Fitting a Nanobody to the Strands of a BIG2 Domain

A site made of beta strands poses a twofold chemical problem. Its exposed polar groups need new hydrogen-bond partners when water is displaced, while its nonpolar side chains need neighbours of complementary shape. Here the site belongs to a BIG2 domain-containing protein from Streptomyces, and the binder is a nanobody. All structures and binding changes described are computed predictions, not experimental observations.

Target sequence: MHDLCVRSGTTVNVVLEPRVKSPWPQPRSSNPMLALVTSSATDSRGVTRVTVRAARTGTVTVTWGSQSAPLFTLRLSVAAYPVQ

Starting nanobody: EVQLVESGGGLVKPGGSLRLSCAASGRTLSTYNMAWFRQAPGKEREFVSAIFSSGGTYYADSVKGRFTISRDNAKNSLYLQMNSLRAEDTAVYYCAAHRGKIVVDYSGFYDYWGQGTLVTVSS

Residues are numbered sequentially along each chain, without an antibody numbering scheme. Each step alters the current lead, initially the starting nanobody.

The first step changes valine 104 to serine in CDR3, the binder's third antigen-binding loop. The valine rests against target Val14. Predicted affinity is about the same, and the swap is not kept. Ser104 hydrogen-bonds to the backbone of target Asn13, which may offset the lost nonpolar contact.

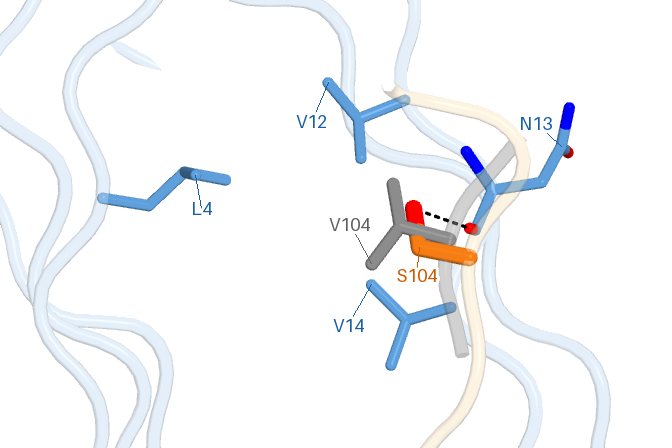
Valine 104 to serine, with the old side chain gray, the new one orange, and target Leu4, Val12, Asn13 and Val14 blue. Each close-up shows one of several predicted models, with close polar atoms joined by dashes; some don't hold up in repeat predictions, and the text doesn't count them.

The next step changes isoleucine 102 to phenylalanine, valine 103 to lysine and phenylalanine 109 to tryptophan. Ile102 touches target Val14, Leu16 and Phe72, Val103 pairs backbones with target Val15 and lies against it, and Phe109 meets target Leu4. Predicted affinity is much lower. No reliable binding position emerges, though the larger side chains may plausibly crowd the interface.

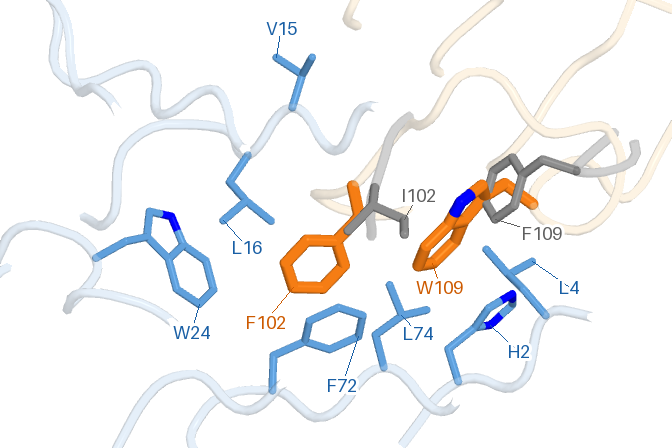
Isoleucine 102 to phenylalanine and phenylalanine 109 to tryptophan, near target Leu4, Leu16 and Phe72.

Glycine 100 to proline, lysine 101 to leucine and valine 103 to leucine follow together. Gly100 grazes target His2, Lys101 contacts and hydrogen-bonds to it, and Val103 sits on target Val15. The swaps are expected to reduce affinity greatly. The variant cannot be placed with confidence, so its contacts offer no explanation.

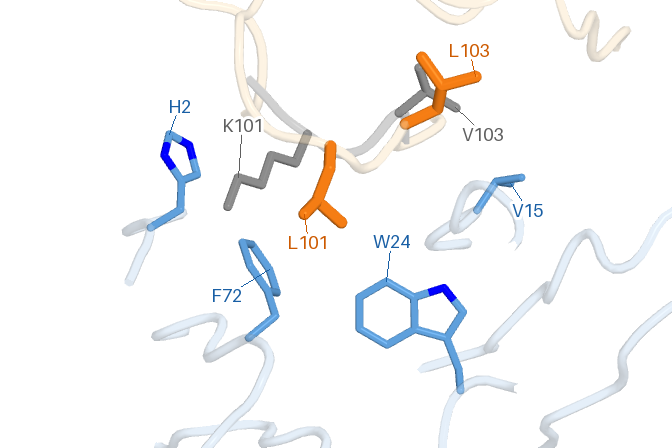
Valine 103 to leucine and lysine 101 to leucine, with target His2, Val15, Trp24 and Phe72.

Another step combines phenylalanine 52 to glutamine and tyrosine 58 to phenylalanine, both in CDR2, with tyrosine 106 to glycine. Phe52 covers target Val15, Leu16 and Glu17. Tyr58 touches target Val15 and hydrogen-bonds to target Arg49, while Tyr106 lies on target Val6, Thr10 and Val12. The modelled interaction gets much weaker. The bound arrangement is uncertain, but removing two rings and a hydroxyl probably sacrifices both packing and hydrogen bonding.

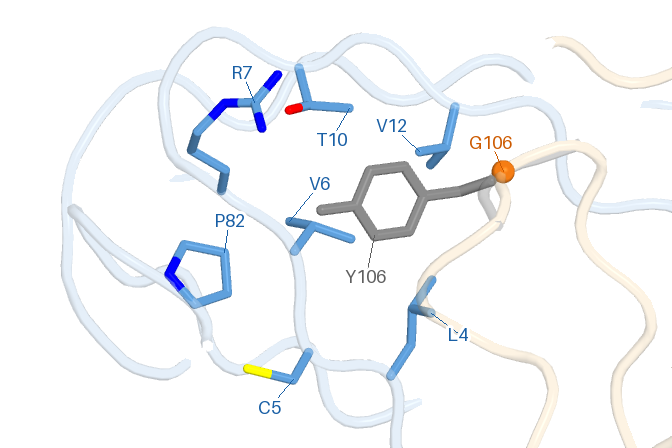
Tyrosine 106 to glycine, overlaid on the earlier design's pose near target Val6, Thr10 and Val12.

Aspartate 105 to proline is tried alone. Asp105 lies against target Asn13, pairing backbones with it and making further hydrogen bonds to its backbone and side chain. This swap is predicted to be very harmful, and no dependable complex results. Proline lacks both a backbone amide hydrogen and a polar side chain, so it probably cannot sustain that network.

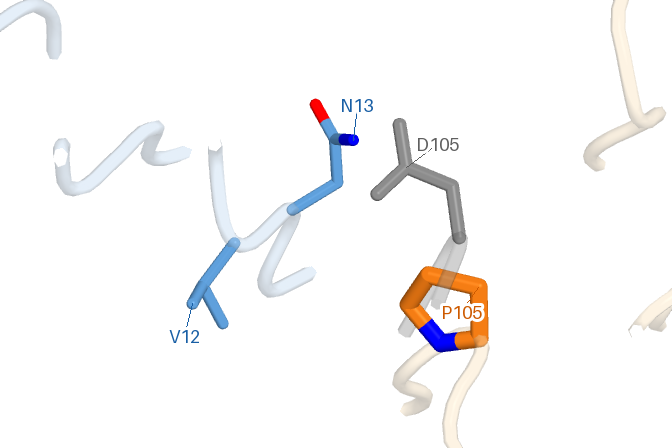
Aspartate 105 to proline, beside target Val12 and Asn13.

Aspartate 105 to threonine alters the same partner of target Asn13. Predicted affinity is lower. Thr105 keeps the bonds to the target backbone but loses the one to the Asn13 side chain, suggesting that aspartate's carboxylate adds something beyond strand pairing.

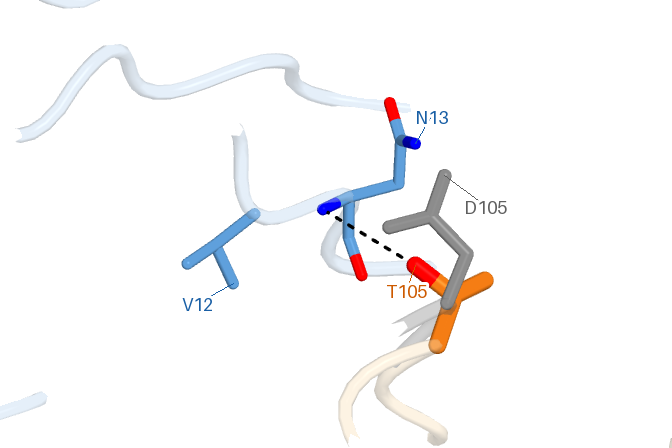
Aspartate 105 to threonine, beside target Val12 and Asn13.

Next come phenylalanine 52 to histidine and valine 103 to tyrosine. Both original residues touch target Val15, from different loops. The pair is expected to hurt badly. No convincing pose is found, but a more polar ring at 52 or a bulky one at 103 could disturb their shared packing.

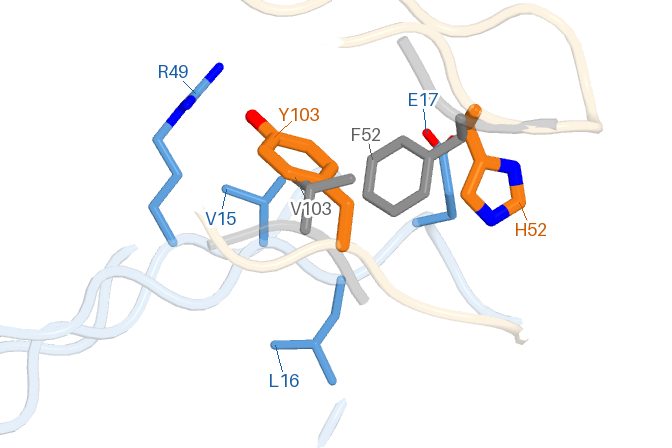
Valine 103 to tyrosine and phenylalanine 52 to histidine, with target Val15, Leu16, Glu17 and Arg49.

The following step changes isoleucine 102 to leucine, valine 104 to leucine and tyrosine 106 to aspartate. The first two share target Val14, and the tyrosine covers the patch around target Val6. Predicted affinity is far lower. Leu102 loses Val14, Leu104 additionally reaches target Leu74, and Asp106 leaves the patch for target Leu4, which binder Phe109 no longer contacts. Charge on a nonpolar surface may be costly, as may losing two beta-branched residues, whose branching next to the backbone favors strands.

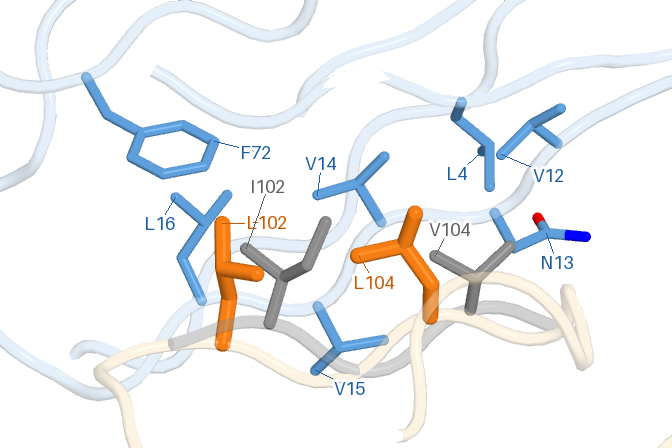
Isoleucine 102 to leucine and valine 104 to leucine, near target Val14, Leu16 and Phe72.

Valine 103 to isoleucine adds one carbon to the residue paired with target Val15. The swap is expected to enhance affinity, and this variant becomes the current lead. Ile103 keeps the same contacts, while binder Lys101 gains one with target Phe72. Isoleucine may supply extra nonpolar surface while preserving beta branching.

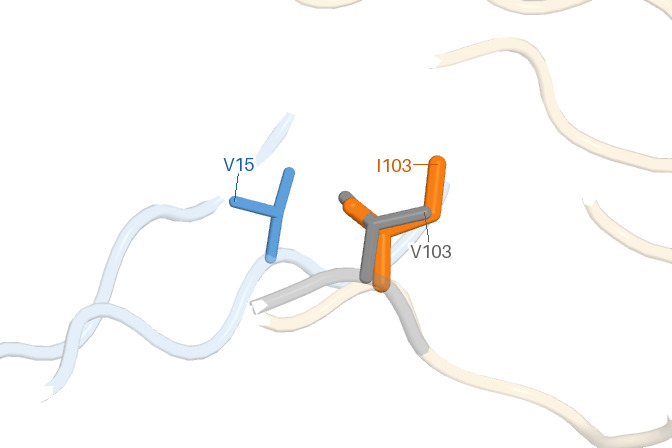
Valine 103 to isoleucine, against target Val15.

Isoleucine 103 to leucine is then combined with valine 104 to asparagine and aspartate 105 to threonine. These residues run along target Asn13 to Val15, with Val104 now making only light contact. The modelled interaction gets much weaker. Leu103 keeps its backbone bond but loses its packing against Val15, Asn104 bonds to the Asn13 backbone, and Thr105 gives up a bond to that backbone. The threonine is a likely contributor, given its earlier result alone.

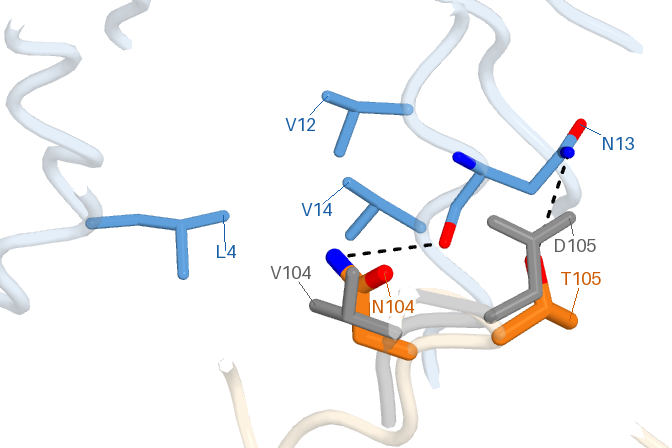
Aspartate 105 to threonine and valine 104 to asparagine, with target Leu4, Val12, Asn13 and Val14.

The next step pairs isoleucine 103 to valine, opposite target Val15, with tyrosine 106 to aspartate, over target Val6, Thr10 and Val12. The combination is expected to hurt. Val103 still holds Val15, but Asp106 contacts only target Leu4. Undoing the earlier gain and stripping the ring from its patch may both contribute.

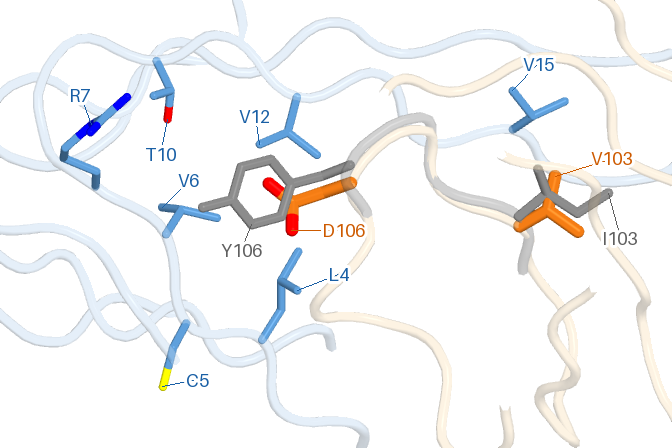
Tyrosine 106 to aspartate and isoleucine 103 to valine, near target Leu4, Val6, Val12 and Val15.

Isoleucine 102 to valine shortens a side chain that now touches target His2, Val14, Leu16 and Phe72. The swap is predicted to be harmless but brings no clear gain, so the current lead stands. Val102 retains all but His2, suggesting that the smaller branched residue covers the nonpolar cluster adequately.

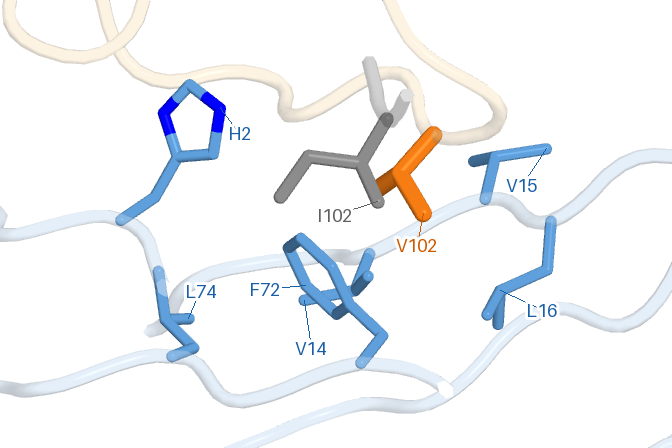
Isoleucine 102 to valine, among target His2, Val14, Leu16 and Phe72.

Isoleucine 102 to valine, at that same cluster, is next joined by aspartate 105 to asparagine, opposite target Asn13. Predicted affinity is lower. Val102 loses target Val14, and Asn105 lacks the bond to the Asn13 side chain. Since the valine alone is neutral, replacing the carboxylate with an amide is the likelier cause.

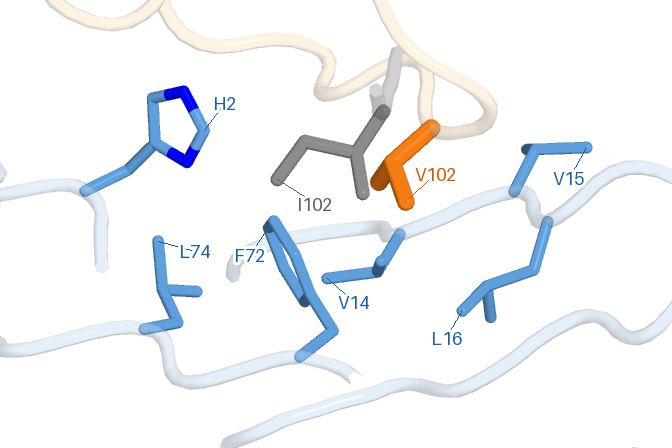
Isoleucine 102 to valine, with target Val14, Leu16, Phe72 and Leu74.

Another step groups isoleucine 102 to valine, tyrosine 106 to leucine and serine 107 to glutamate. Ile102 occupies the cluster around target Leu16, Tyr106 covers target Val6, Thr10 and Val12, and Ser107 has no lasting target contact. The modelled interaction gets stronger, and all three swaps enter the current lead.

Leu106 now meets target Leu4, Val6 and Val12, an aliphatic patch that plausibly suits it. Val102 touches target Leu16, Trp24 and Phe72, while Glu107 finds no stable partner. Binder Lys101 trades its bond with target His2 for backbone pairing with target Glu17, and binder Phe109 reaches Phe72. The gain cannot be assigned to any one swap.

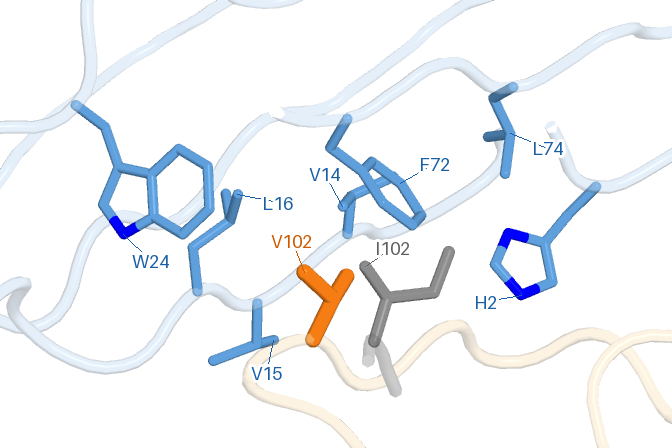
Isoleucine 102 to valine, with target Val14, Leu16, Trp24 and Phe72.

Lysine 101 to proline changes the residue that now pairs with and rests against target Glu17. The swap is expected to reduce affinity. Pro101 keeps the backbone bond, presumably through its carbonyl, but its packing moves from Glu17 to target Trp24, perhaps a poor exchange in this setting.

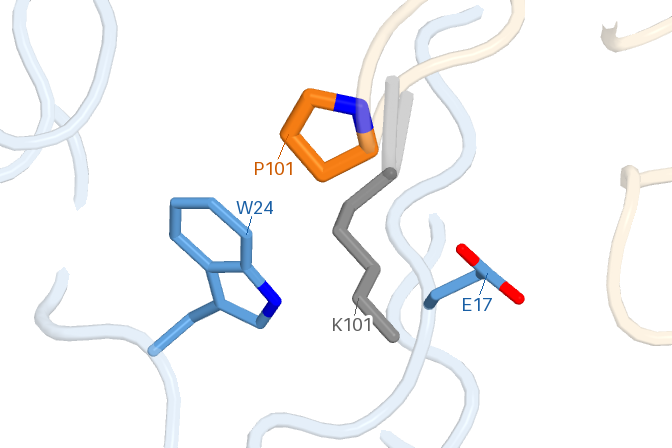
Lysine 101 to proline, beside target Glu17 and Trp24.

Serine 53 to lysine, aspartate 105 to lysine and leucine 106 to glutamine come next. Ser53 brushes target Glu17, Asp105 bonds to target Asn13, and Leu106 covers the aliphatic patch. The set is predicted to be very harmful. Lys53 makes no persistent contact, and Lys105 loses the side-chain hydrogen bonds while bringing positive charge near target Arg49. Gln106 bonds to the backbone of target Thr11 but loses target Val6. Repulsion and lost contacts probably add together.

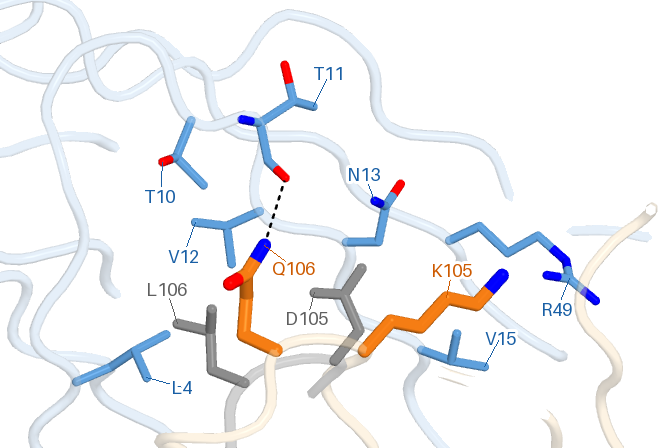
Leucine 106 to glutamine and aspartate 105 to lysine, near target Thr11, Val12, Asn13 and Arg49.

Asparagine 33 to threonine, in CDR1, is then tried with lysine 101 to proline. Asn33 has no regular contact with the target, whereas Lys101 lies along target Glu17. Predicted affinity is higher, and both swaps are kept. Pro101 retains the backbone bond and now touches both Glu17 and target Trp24, and binder Ser54 adds a backbone hydrogen bond to Glu17. Because proline alone is predicted to hurt, Thr33 makes the difference between the two variants. It has no steady target contact either, so it may act by adjusting how the loops sit.

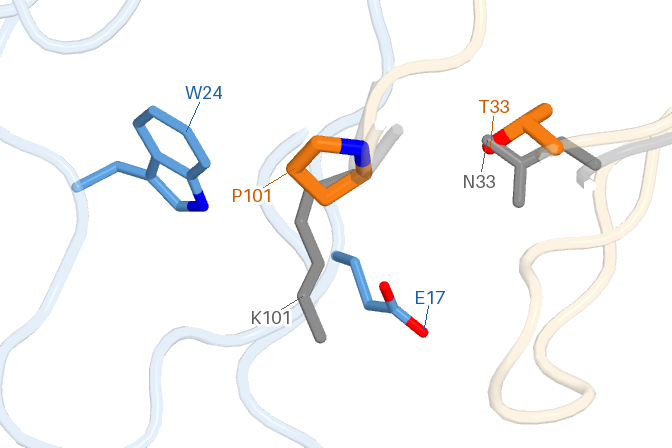
Lysine 101 to proline and asparagine 33 to threonine, with target Glu17 and Trp24.

This variant is the best overall, with much higher predicted affinity than the start. It carries Thr33, Pro101, Val102, Ile103, Leu106 and Glu107.

Final nanobody: EVQLVESGGGLVKPGGSLRLSCAASGRTLSTYTMAWFRQAPGKEREFVSAIFSSGGTYYADSVKGRFTISRDNAKNSLYLQMNSLRAEDTAVYYCAAHRGPVIVDLEGFYDYWGQGTLVTVSS

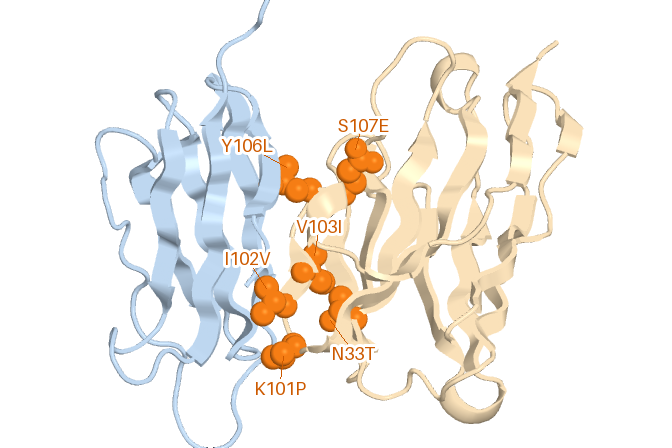
The final complex, with the target pale blue, the binder pale orange and side chains that differ from the start as orange spheres.

The predictions favor a binder whose CDR3 runs alongside the target like an added strand, with positions 101, 103 and 105 pairing backbones with target Glu17, Val15 and Asn13. They prefer compact, beta-branched side chains in the middle: valine or isoleucine at 102, against target Leu16 and Phe72, and isoleucine at 103. Position 104 accepts valine or serine, while aspartate at 105 outperforms every replacement tried. Leucine at 106, in the company of Val102 and Glu107, covers the aliphatic patch, with Phe109 nearby on target Leu4 and Phe72. Proline at 101 is favored only alongside Thr33.

Around this strand, binder Phe52 and Tyr58 supply aromatic cover for target Val15, Ser54 hydrogen-bonds to target Glu17, and framework Glu44 forms a salt bridge with target Arg7. The predictions argue most directly against replacing Asp105, especially with proline. With less certainty, because the swaps come in groups, they also disfavor large side chains at 102 and 103, polar replacements for Phe52, and glycine, aspartate or glutamine at 106.